# Side-chain edits to a minibinder against a lipoprotein with the Yx(FWY)xxD motif

The target was a lipoprotein with the Yx(FWY)xxD motif, or possibly one domain of it.

Target sequence: MALALGLVAPSAFAPSAFAQGAMPAKTGQSAGGPVLTDSKGMTLYVFDRDSGGKSACNGQCATNWPPLMAPAGAKAMGDYTVVTRDDGTMQWAYKGKPLYGWAKDGKPGDTTGDGVNNVWHVARP

Starting binder sequence: MLKELVELFWDSIIGNIVDEEDVEKGADYYVKEAVKKGIVPDSEKEREEVKRELKKILRRILESFKNGKFDEEKMWEYIDEVSERLR

Backbone model:
């Protein structure tokens, strides 16, 4: 904790951050079964051209497929690891595969990115 | 110049080109990055020529995905042909 140890104010309550920050992704439901989701319940995807723990979806690609961002200094958590993107930002990976959203999904449970260009697939737990 | 650009961004291109907007925005982005890397000369004439030809490639990729006929080897044959004409 980089904050001062002033125990006078409960506004430094880490419980809500702690309750939220336990895992980088959640398990959600889709018509095709359980999927990994971001904190808002939106489906996450993996990209077949990623390899060696490195993202191949950069620049304009990342606008359509936003990476699941990890904070600077994030540590591995179970099956989740951190990859460094070409621009120096950090991205969560699950079982070695970088995770992304899909800008064209409209609501939790949508899986419209599955099968896109035959290289995008729903991330499954 | 054009072939080298496409080689550099290939994985990003095939992951991203889903509609015509991606063709337009992608062409702008990839040419800009190629100029930064010294692959494309930093001149408006050269940038626009490369961008125009790159859009032809990206549209062909888009169409091949949409009709289910994408073939990576055949696409590279096309890319070679376009790149030689640009010279």
């Amino acid at each position: 904790m980089a904050l001062a140890l002033g125990l006078v104010a409960p506004s430094a309550f880490a419980p809500s951050a702690f309750a939220q920050g336990a895992m980088p992704a959640k398990t959600g439901q889709s018509a095709g079964g359980p999927v990994l989701t971001d904190s808002k319940g939106m489906t996450l995807y993996v990209f077949d051209r990623d390899s060696g723990g490195k993202s191949a979806c950069n620049g304009q690609c990342a606008t359509n497929w936003p990476p699941l961002m990890a904070p600077a200094g994030a540590k591995a958590m179970g099956d989740y690891t951190v990859v460094t993107r070409d621009d120096g930002t950090m991205q969560w990976a699950y079982k070695g595969k970088p995770l992304y959203g899909w800008a064209k999904d409209g609501k939790p449970g949508d899986t419209t990115g599955d099968g896109v260009n035959n290289v995008w697939h729903v991330a499954r737990p | 110049m054009l072939k080298e650009l496409v080689e550099l961004f290939w994985d990003s291109i095939i992951g991203n080109i889903v509609d015509e907007e991606d063709v337009e925005k992608g062409a702008d982005y990839y040419v800009k990055e190629a100029v930064k890397k010294g692959i494309v000369p930093d001149s408006e004439k050269e940038r626009e020529e490369v961008k125009r030809e790159l859009k032809k490639i990206l549209r062909r990729i888009l169409e091949s995905f949409k009709n289910g006929k994408f073939d990576e080897e055949k696409m590279w044959e096309y890319i070679d042909e376009v790149s030689e004409r640009l010279r």

Every structure and every effect on binding described here came from computation, not from an experiment.

## Step 1: D19->I

The calculation strongly disfavored the binder edit D19->I. In the starting design, D19 sat in the loop after helix 1 and formed a salt bridge with target K104. With isoleucine there, the binder could not be placed reliably on the target. A hydrocarbon side chain cannot pair with lysine's positive charge, so the lost bridge was a likely cause. The starting sequence remained the working design.

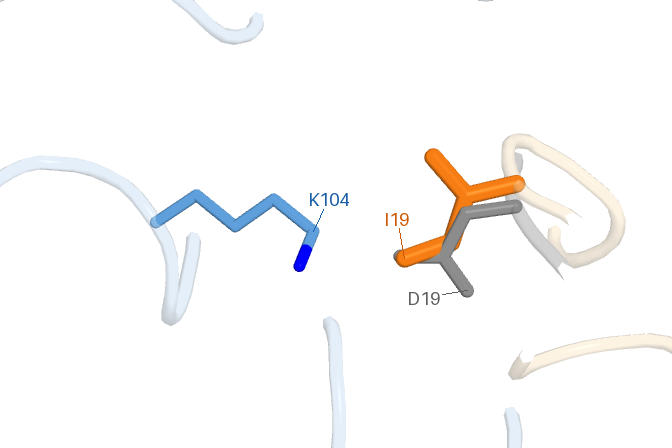
The edit D19->I beside target K104, with the old side chain in gray, the new one in orange and the target in blue. Throughout, dashed lines are the polar contacts of just the one model drawn; the text follows the consensus of the predictions, so the two can differ.

## Step 2: W10->E, G15->R and Y29->R

Made together, W10->E, G15->R and Y29->R were heavily disfavored and were dropped. In binder helix 1, W10 had only grazed target R49, while the backbone of G15 had hydrogen-bonded to target W65 and W120. Y29, in helix 2, had rested against target G59 and Q60. No dependable complex emerged. Arginine may have been too large where the binder's backbone came so close to the target, but no edit could be blamed individually.

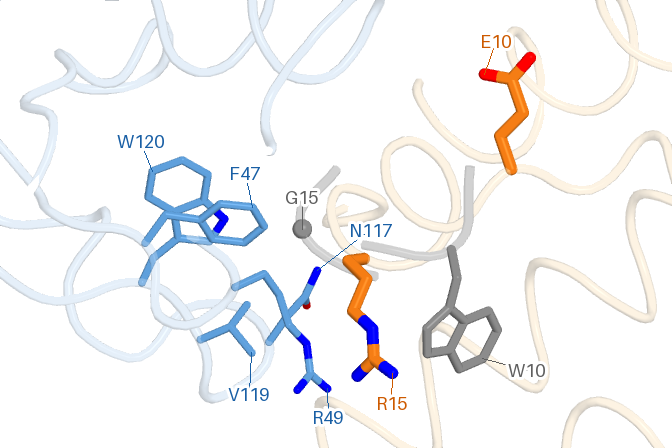
The edits G15->R and W10->E with target F47, R49, N117, V119 and W120.

## Step 3: D11->G

D11->G was disfavored by the calculation and was not kept. The aspartate, in binder helix 1, had lain against target R49 and A56 and formed a salt bridge with R49. Glycine only brushed those residues and target F47. Binder S12 gained hydrogen bonds to the backbone of target A56, but these apparently did not make up for the lost charge pair. Glycine also tends to destabilize helices.

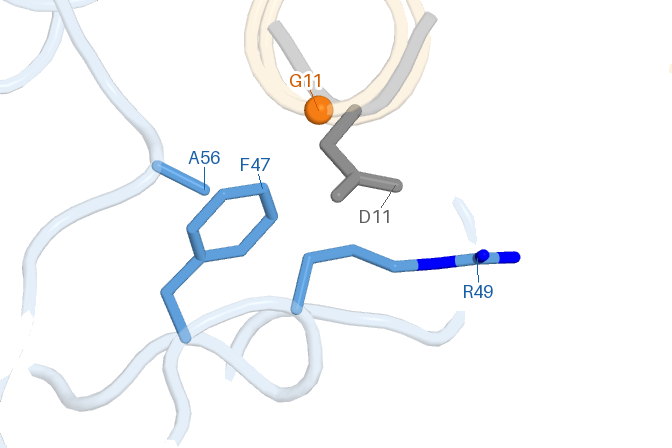
The edit D11->G with target F47, R49 and A56.

## Step 4: N16->R

N16->R was strongly disfavored, leaving the working design unchanged. At the end of binder helix 1, N16 had nestled against target Q60 and C61 and hydrogen-bonded to target N64. The arginine variant had no trustworthy binding mode. Arginine can donate hydrogen bonds too, but its length and charge probably suited this spot less well than a short, neutral amide.

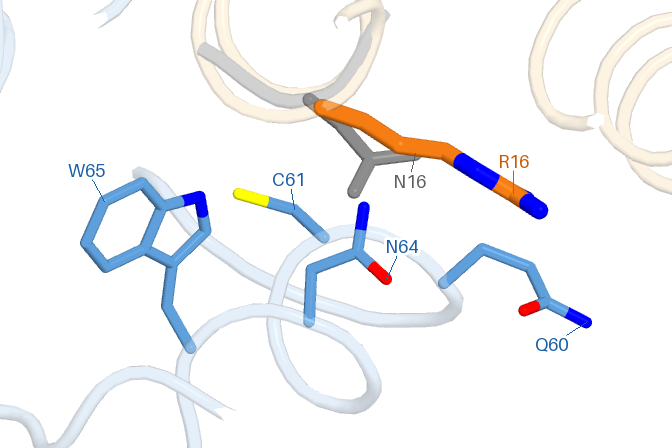
The edit N16->R with target Q60, C61, N64 and W65.

## Step 5: D11->E, I14->Q and G15->S

The calculation came out heavily against D11->E, I14->Q and G15->S as a set, and they were discarded. All three lay in binder helix 1. D11 had paired with target R49, I14 had leaned on R49 and made a backbone hydrogen bond to target N117, and G15 had bonded to target W65 and W120.

The modelled complex became unreliable. Glutamate kept the charge but lengthened its reach, glutamine made a nonpolar contact polar, and serine added a hydroxyl close to the target. Any of these could have contributed.

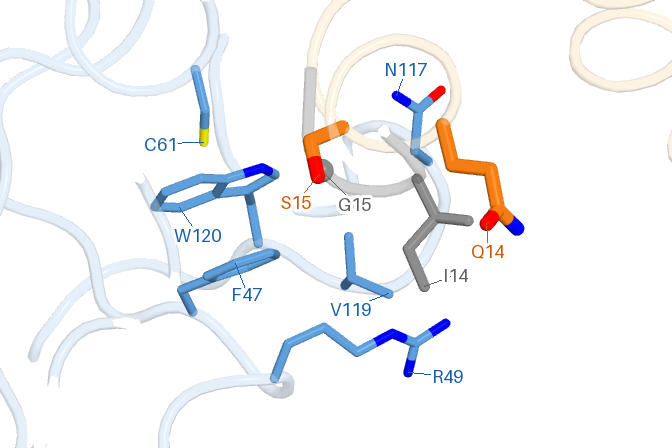
The edits G15->S and I14->Q with target F47, R49, C61, N117, V119 and W120.

## Step 6: S12->L

S12->L was disfavored and set aside. The serine, in binder helix 1, had hydrogen-bonded to the backbone of target N58. Leucine touched target C61 instead, and binder Y29 lost its contacts with target G59 and Q60. The exposed backbone of this target loop seemed to call for a hydrogen-bonding partner, which leucine's side chain could not be.

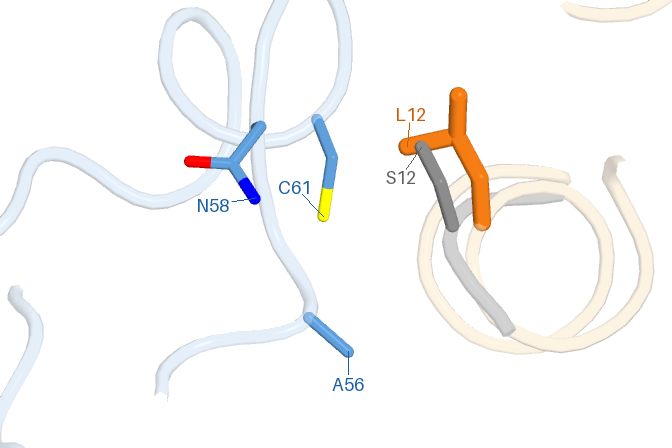
The edit S12->L with target A56, N58 and C61.

## Step 7: G15->A, V40->I and E81->V

The calculation favored G15->A, V40->I and E81->V together, and all three entered the working design. Binder A15 kept glycine's backbone hydrogen bonds to target W65 and W120, and added contacts with the rings of target F47 and W120. Binder V18 also gained contact with target W102. Position 40, in a loop, and position 81, in helix 4, had no lasting contact with the target before or after.

A methyl group filling a small aromatic recess was a plausible explanation, although alanine was never tested apart from the other two edits.

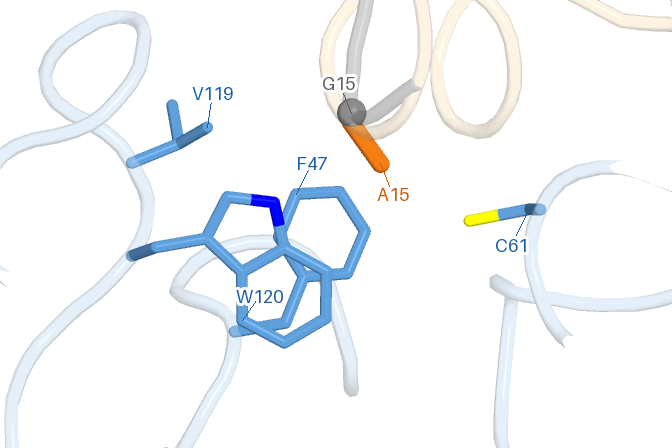
The edit G15->A with target F47, C61, V119 and W120.

## Step 8: N16->Y

Against the new working design, N16->Y was disfavored and was not adopted. Tyrosine still lay against target Q60 and C61, but the hydrogen bond to target N64 now came from the binder's backbone. Binder I14 gained contact with target R49 and lost it with V119, while binder K25 parted from target Q60. These shifts suggested that the large ring fitted only by disturbing its neighbors.

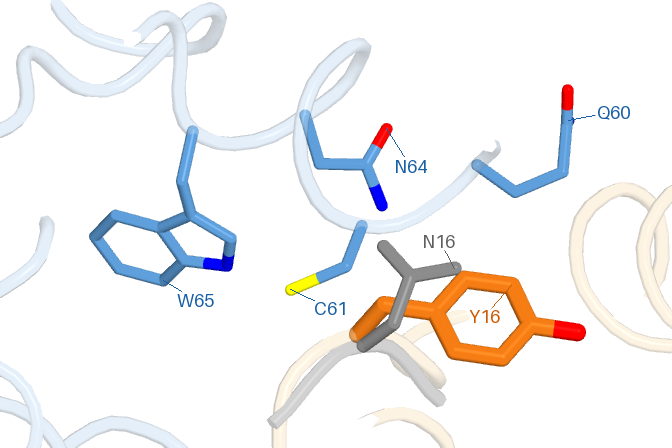
The edit N16->Y with target Q60, C61, N64 and W65.

## Step 9: S12->D, F65->N and W76->L

The combination of S12->D, F65->N and W76->L was strongly disfavored and went no further. In the working design, binder S12 only skimmed target A56, N58 and C61. Binder F65, in helix 3, rested on target N117, and W76, in helix 4, made no consistent target contact.

The variant could not be positioned with confidence. Aspartate may have been a poor partner for nearby backbone carbonyls, and removing two large aromatic side chains may have weakened the interface or the binder's fold.

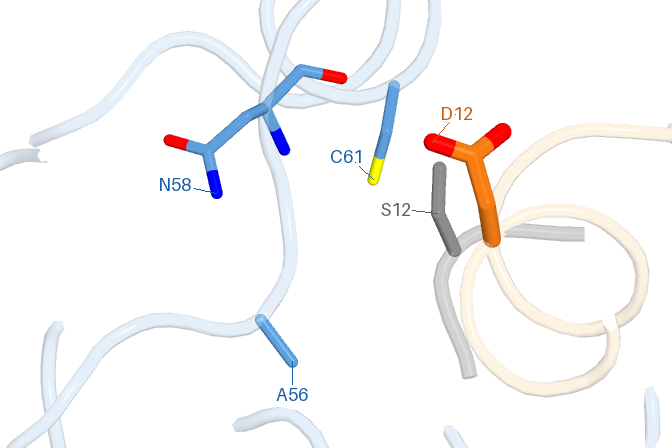
The edit S12->D with target A56, N58 and C61.

## Step 10: V18->I, D19->K and F65->N

V18->I, D19->K and F65->N were jointly disfavored by a wide margin, so none was retained. In the binder's loop, V18 had touched target W102 and V116, and D19 had paired with target K104. Binder F65 had met target N117.

The prediction did not settle on a credible complex. Lysine at 19 would put like charges together, which fitted the lesson of step 1. However, F65->N had also been part of the disfavored set in step 9, so the cause remained open.

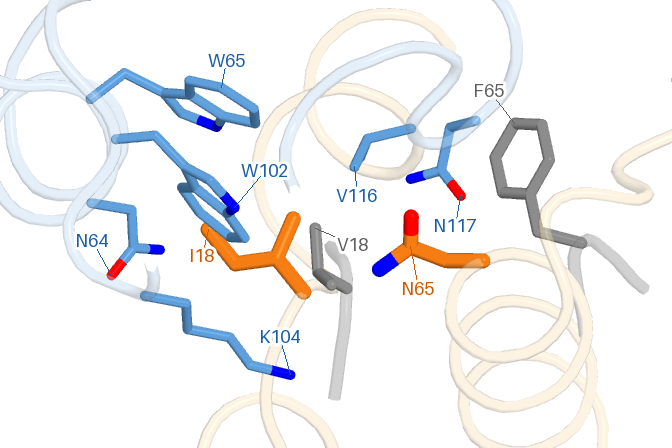
The edits V18->I and F65->N with target N64, W65, W102, K104, V116 and N117.

## Step 11: D11->K, A15->V and F65->P

The calculation strongly disfavored D11->K, A15->V and F65->P, and the working design stood. Binder D11 had bridged to target R49, A15 had fitted against target F47 and W120, and F65 had contacted target N117. No reliable arrangement was found for the variant. Each edit carried a hazard: lysine could repel R49, branched valine could overfill the space at 15, and proline could kink helix 3. Their effects could not be separated.

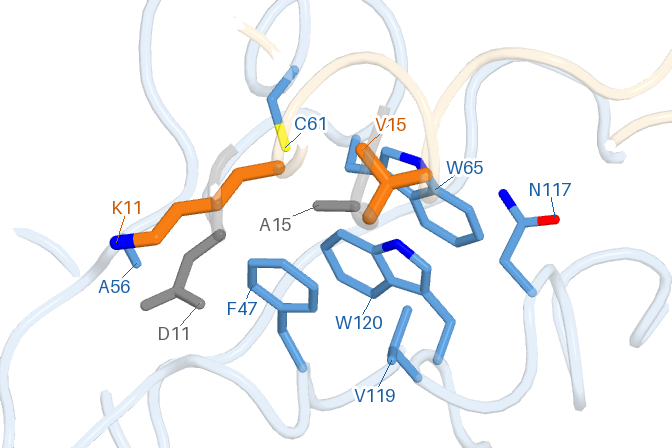
The edits A15->V and D11->K with target F47, A56, C61, W65, N117, V119 and W120.

## Step 12: A15->P

On its own, A15->P was heavily disfavored and was abandoned. Binder A15 had combined contact with target F47 and W120 with backbone hydrogen bonds to target W65 and W120. Proline left the binding mode uncertain. Its ring adds bulk and removes the backbone NH, so it probably distorted the end of helix 1 just where those bonds formed.

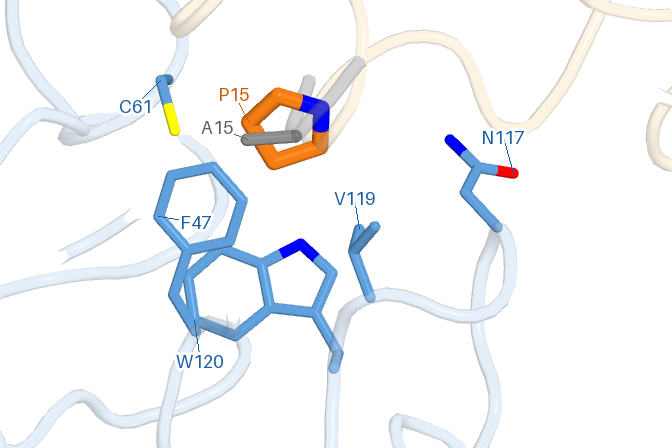
The edit A15->P with target F47, C61, N117, V119 and W120.

## Step 13: D22->S

D22->S was favored by the calculation and joined the working design. The aspartate, in binder helix 2, had hydrogen-bonded to target N64, whereas serine barely reached it. Elsewhere, binder I14 gained contact with target R49. The contacts did not clearly explain the improvement. One possibility was that holding a charged group beside the target had cost more than its hydrogen bond returned.

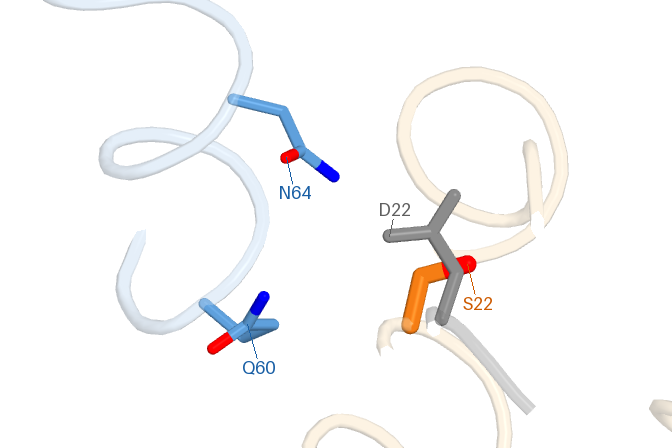
The edit D22->S with target Q60 and N64.

## Step 14: R59->K

The calculation was essentially indifferent to R59->K, and arginine was retained. Neither side chain at this position in binder helix 3 kept up any contact with the target. A swap that preserved the positive charge away from the interface had little obvious means of changing predicted binding.

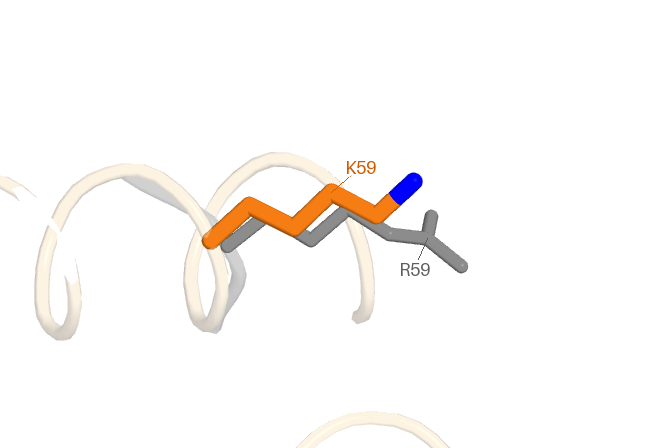
The edit R59->K, with no target residue near enough to be drawn.

## Step 15: N16->Y, V23->I and K45->E

As a group, N16->Y, V23->I and K45->E were strongly disfavored and were left behind. Binder N16 had lain against target Q60 and C61, hydrogen-bonding to the backbone of C61 and to target N64. Binder V23, in helix 2, and K45, in helix 3, had no persistent target contacts. The variant yielded no convincing complex. Step 8 made tyrosine the main suspect, though this step alone could not clear the other edits.

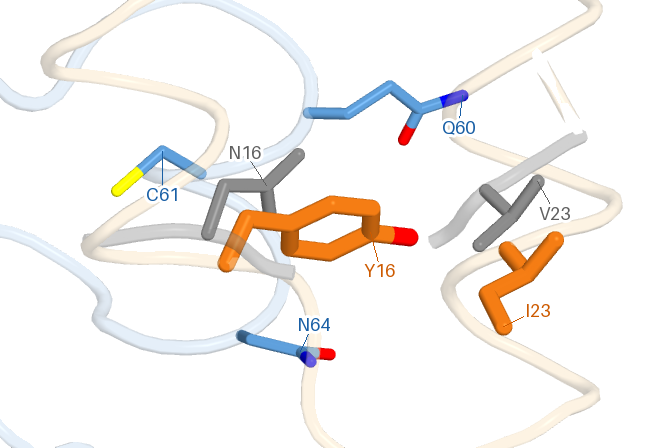
The edits N16->Y and V23->I with target Q60, C61 and N64.

## Step 16: N16->Y

Applied alone to the current working design, N16->Y was strongly disfavored, and asparagine stayed. Tyrosine touched target Q60, C61 and N64 but made neither of asparagine's hydrogen bonds, and binder K25 again lost contact with Q60.

This edit was therefore enough for a large predicted loss without its companions from step 15. The penalty exceeded that in step 8, perhaps because N16 now had the additional bond to C61 to lose.

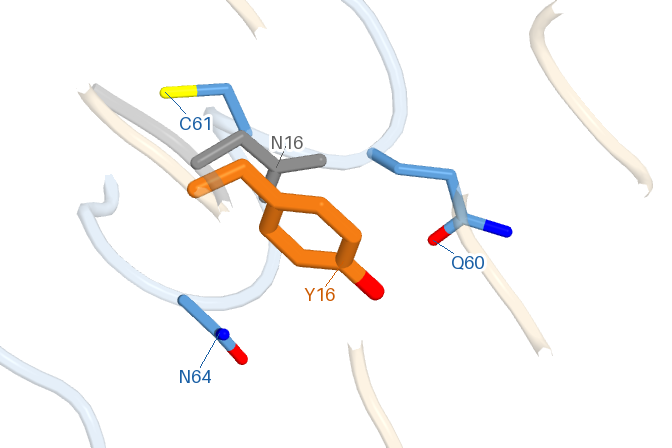
The edit N16->Y with target Q60, C61 and N64.

## Step 17: S12->N

The calculation favored S12->N, which was carried into the working design. Binder S12 had made only glancing contact with target A56, N58 and C61, whereas asparagine hydrogen-bonded to the backbone of both A56 and N58. Its longer, neutral amide apparently reached groups that serine no longer engaged, with a polarity that leucine had lacked. The gain came even though binder N16 lost its hydrogen bond to target N64.

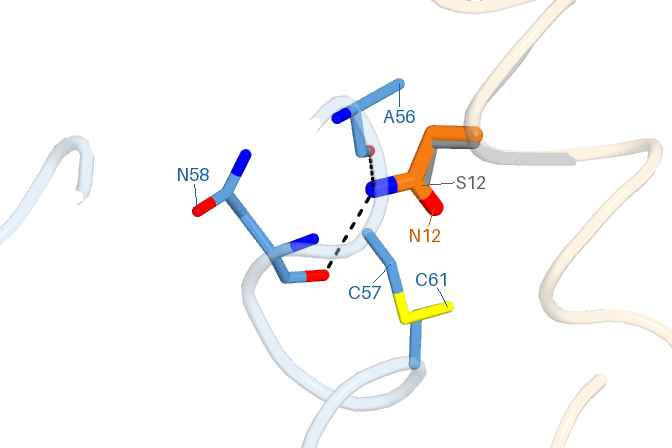
The edit S12->N with target A56, C57, N58 and C61.

## The final design and what the predictions favored

The best design carried S12->N, G15->A, D22->S, V40->I and E81->V. The calculation strongly favored it over the start, and its interface was predicted with confidence.

Final binder sequence: MLKELVELFWDNIIANIVDEESVEKGADYYVKEAVKKGIIPDSEKEREEVKRELKKILRRILESFKNGKFDEEKMWEYIDVVSERLR

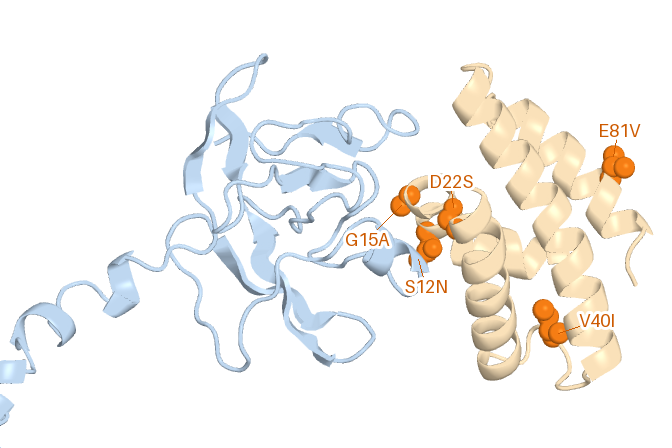
The whole final complex, with the target in pale blue, the binder in pale orange and the side chains that differ from the start as orange spheres.

The modelled interface centered on binder helix 1 and the following loop. The predictions favored aspartate at binder position 11, facing target R49, and at 19, facing target K104. Removing either charge alone was disfavored. Binder E72 supplied another salt bridge to R49 but was never varied.

Short, neutral amides were preferred at binder positions 12 and 16, where asparagines bonded to the backbone of target A56, N58 and C61. At 15, the preferred design had a small alanine against target F47 and W120, with its backbone bonded to target W65 and W120. At 22, serine was favored over aspartate, and neither hydrogen bond to target N64 proved essential.

Around this center, binder I14 met target R49 and V119, V18 met W102, K25 met Q60, Y29 met N58 and G59, and F65 met N117, which also bonded to the backbone of binder I14 and I17. None of these binder positions was edited alone, so their side-chain needs were less certain.

The clearest things to avoid were leucine at 12, proline at 15, and bulky arginine or tyrosine at 16. Charge reversals at 11 and 19, and serine, valine or arginine at 15, appeared only in disfavored combinations. Overall, the predictions favored acids opposite target R49 and K104, compact amides along the target's exposed backbone, and a very small side chain beside F47 and W120.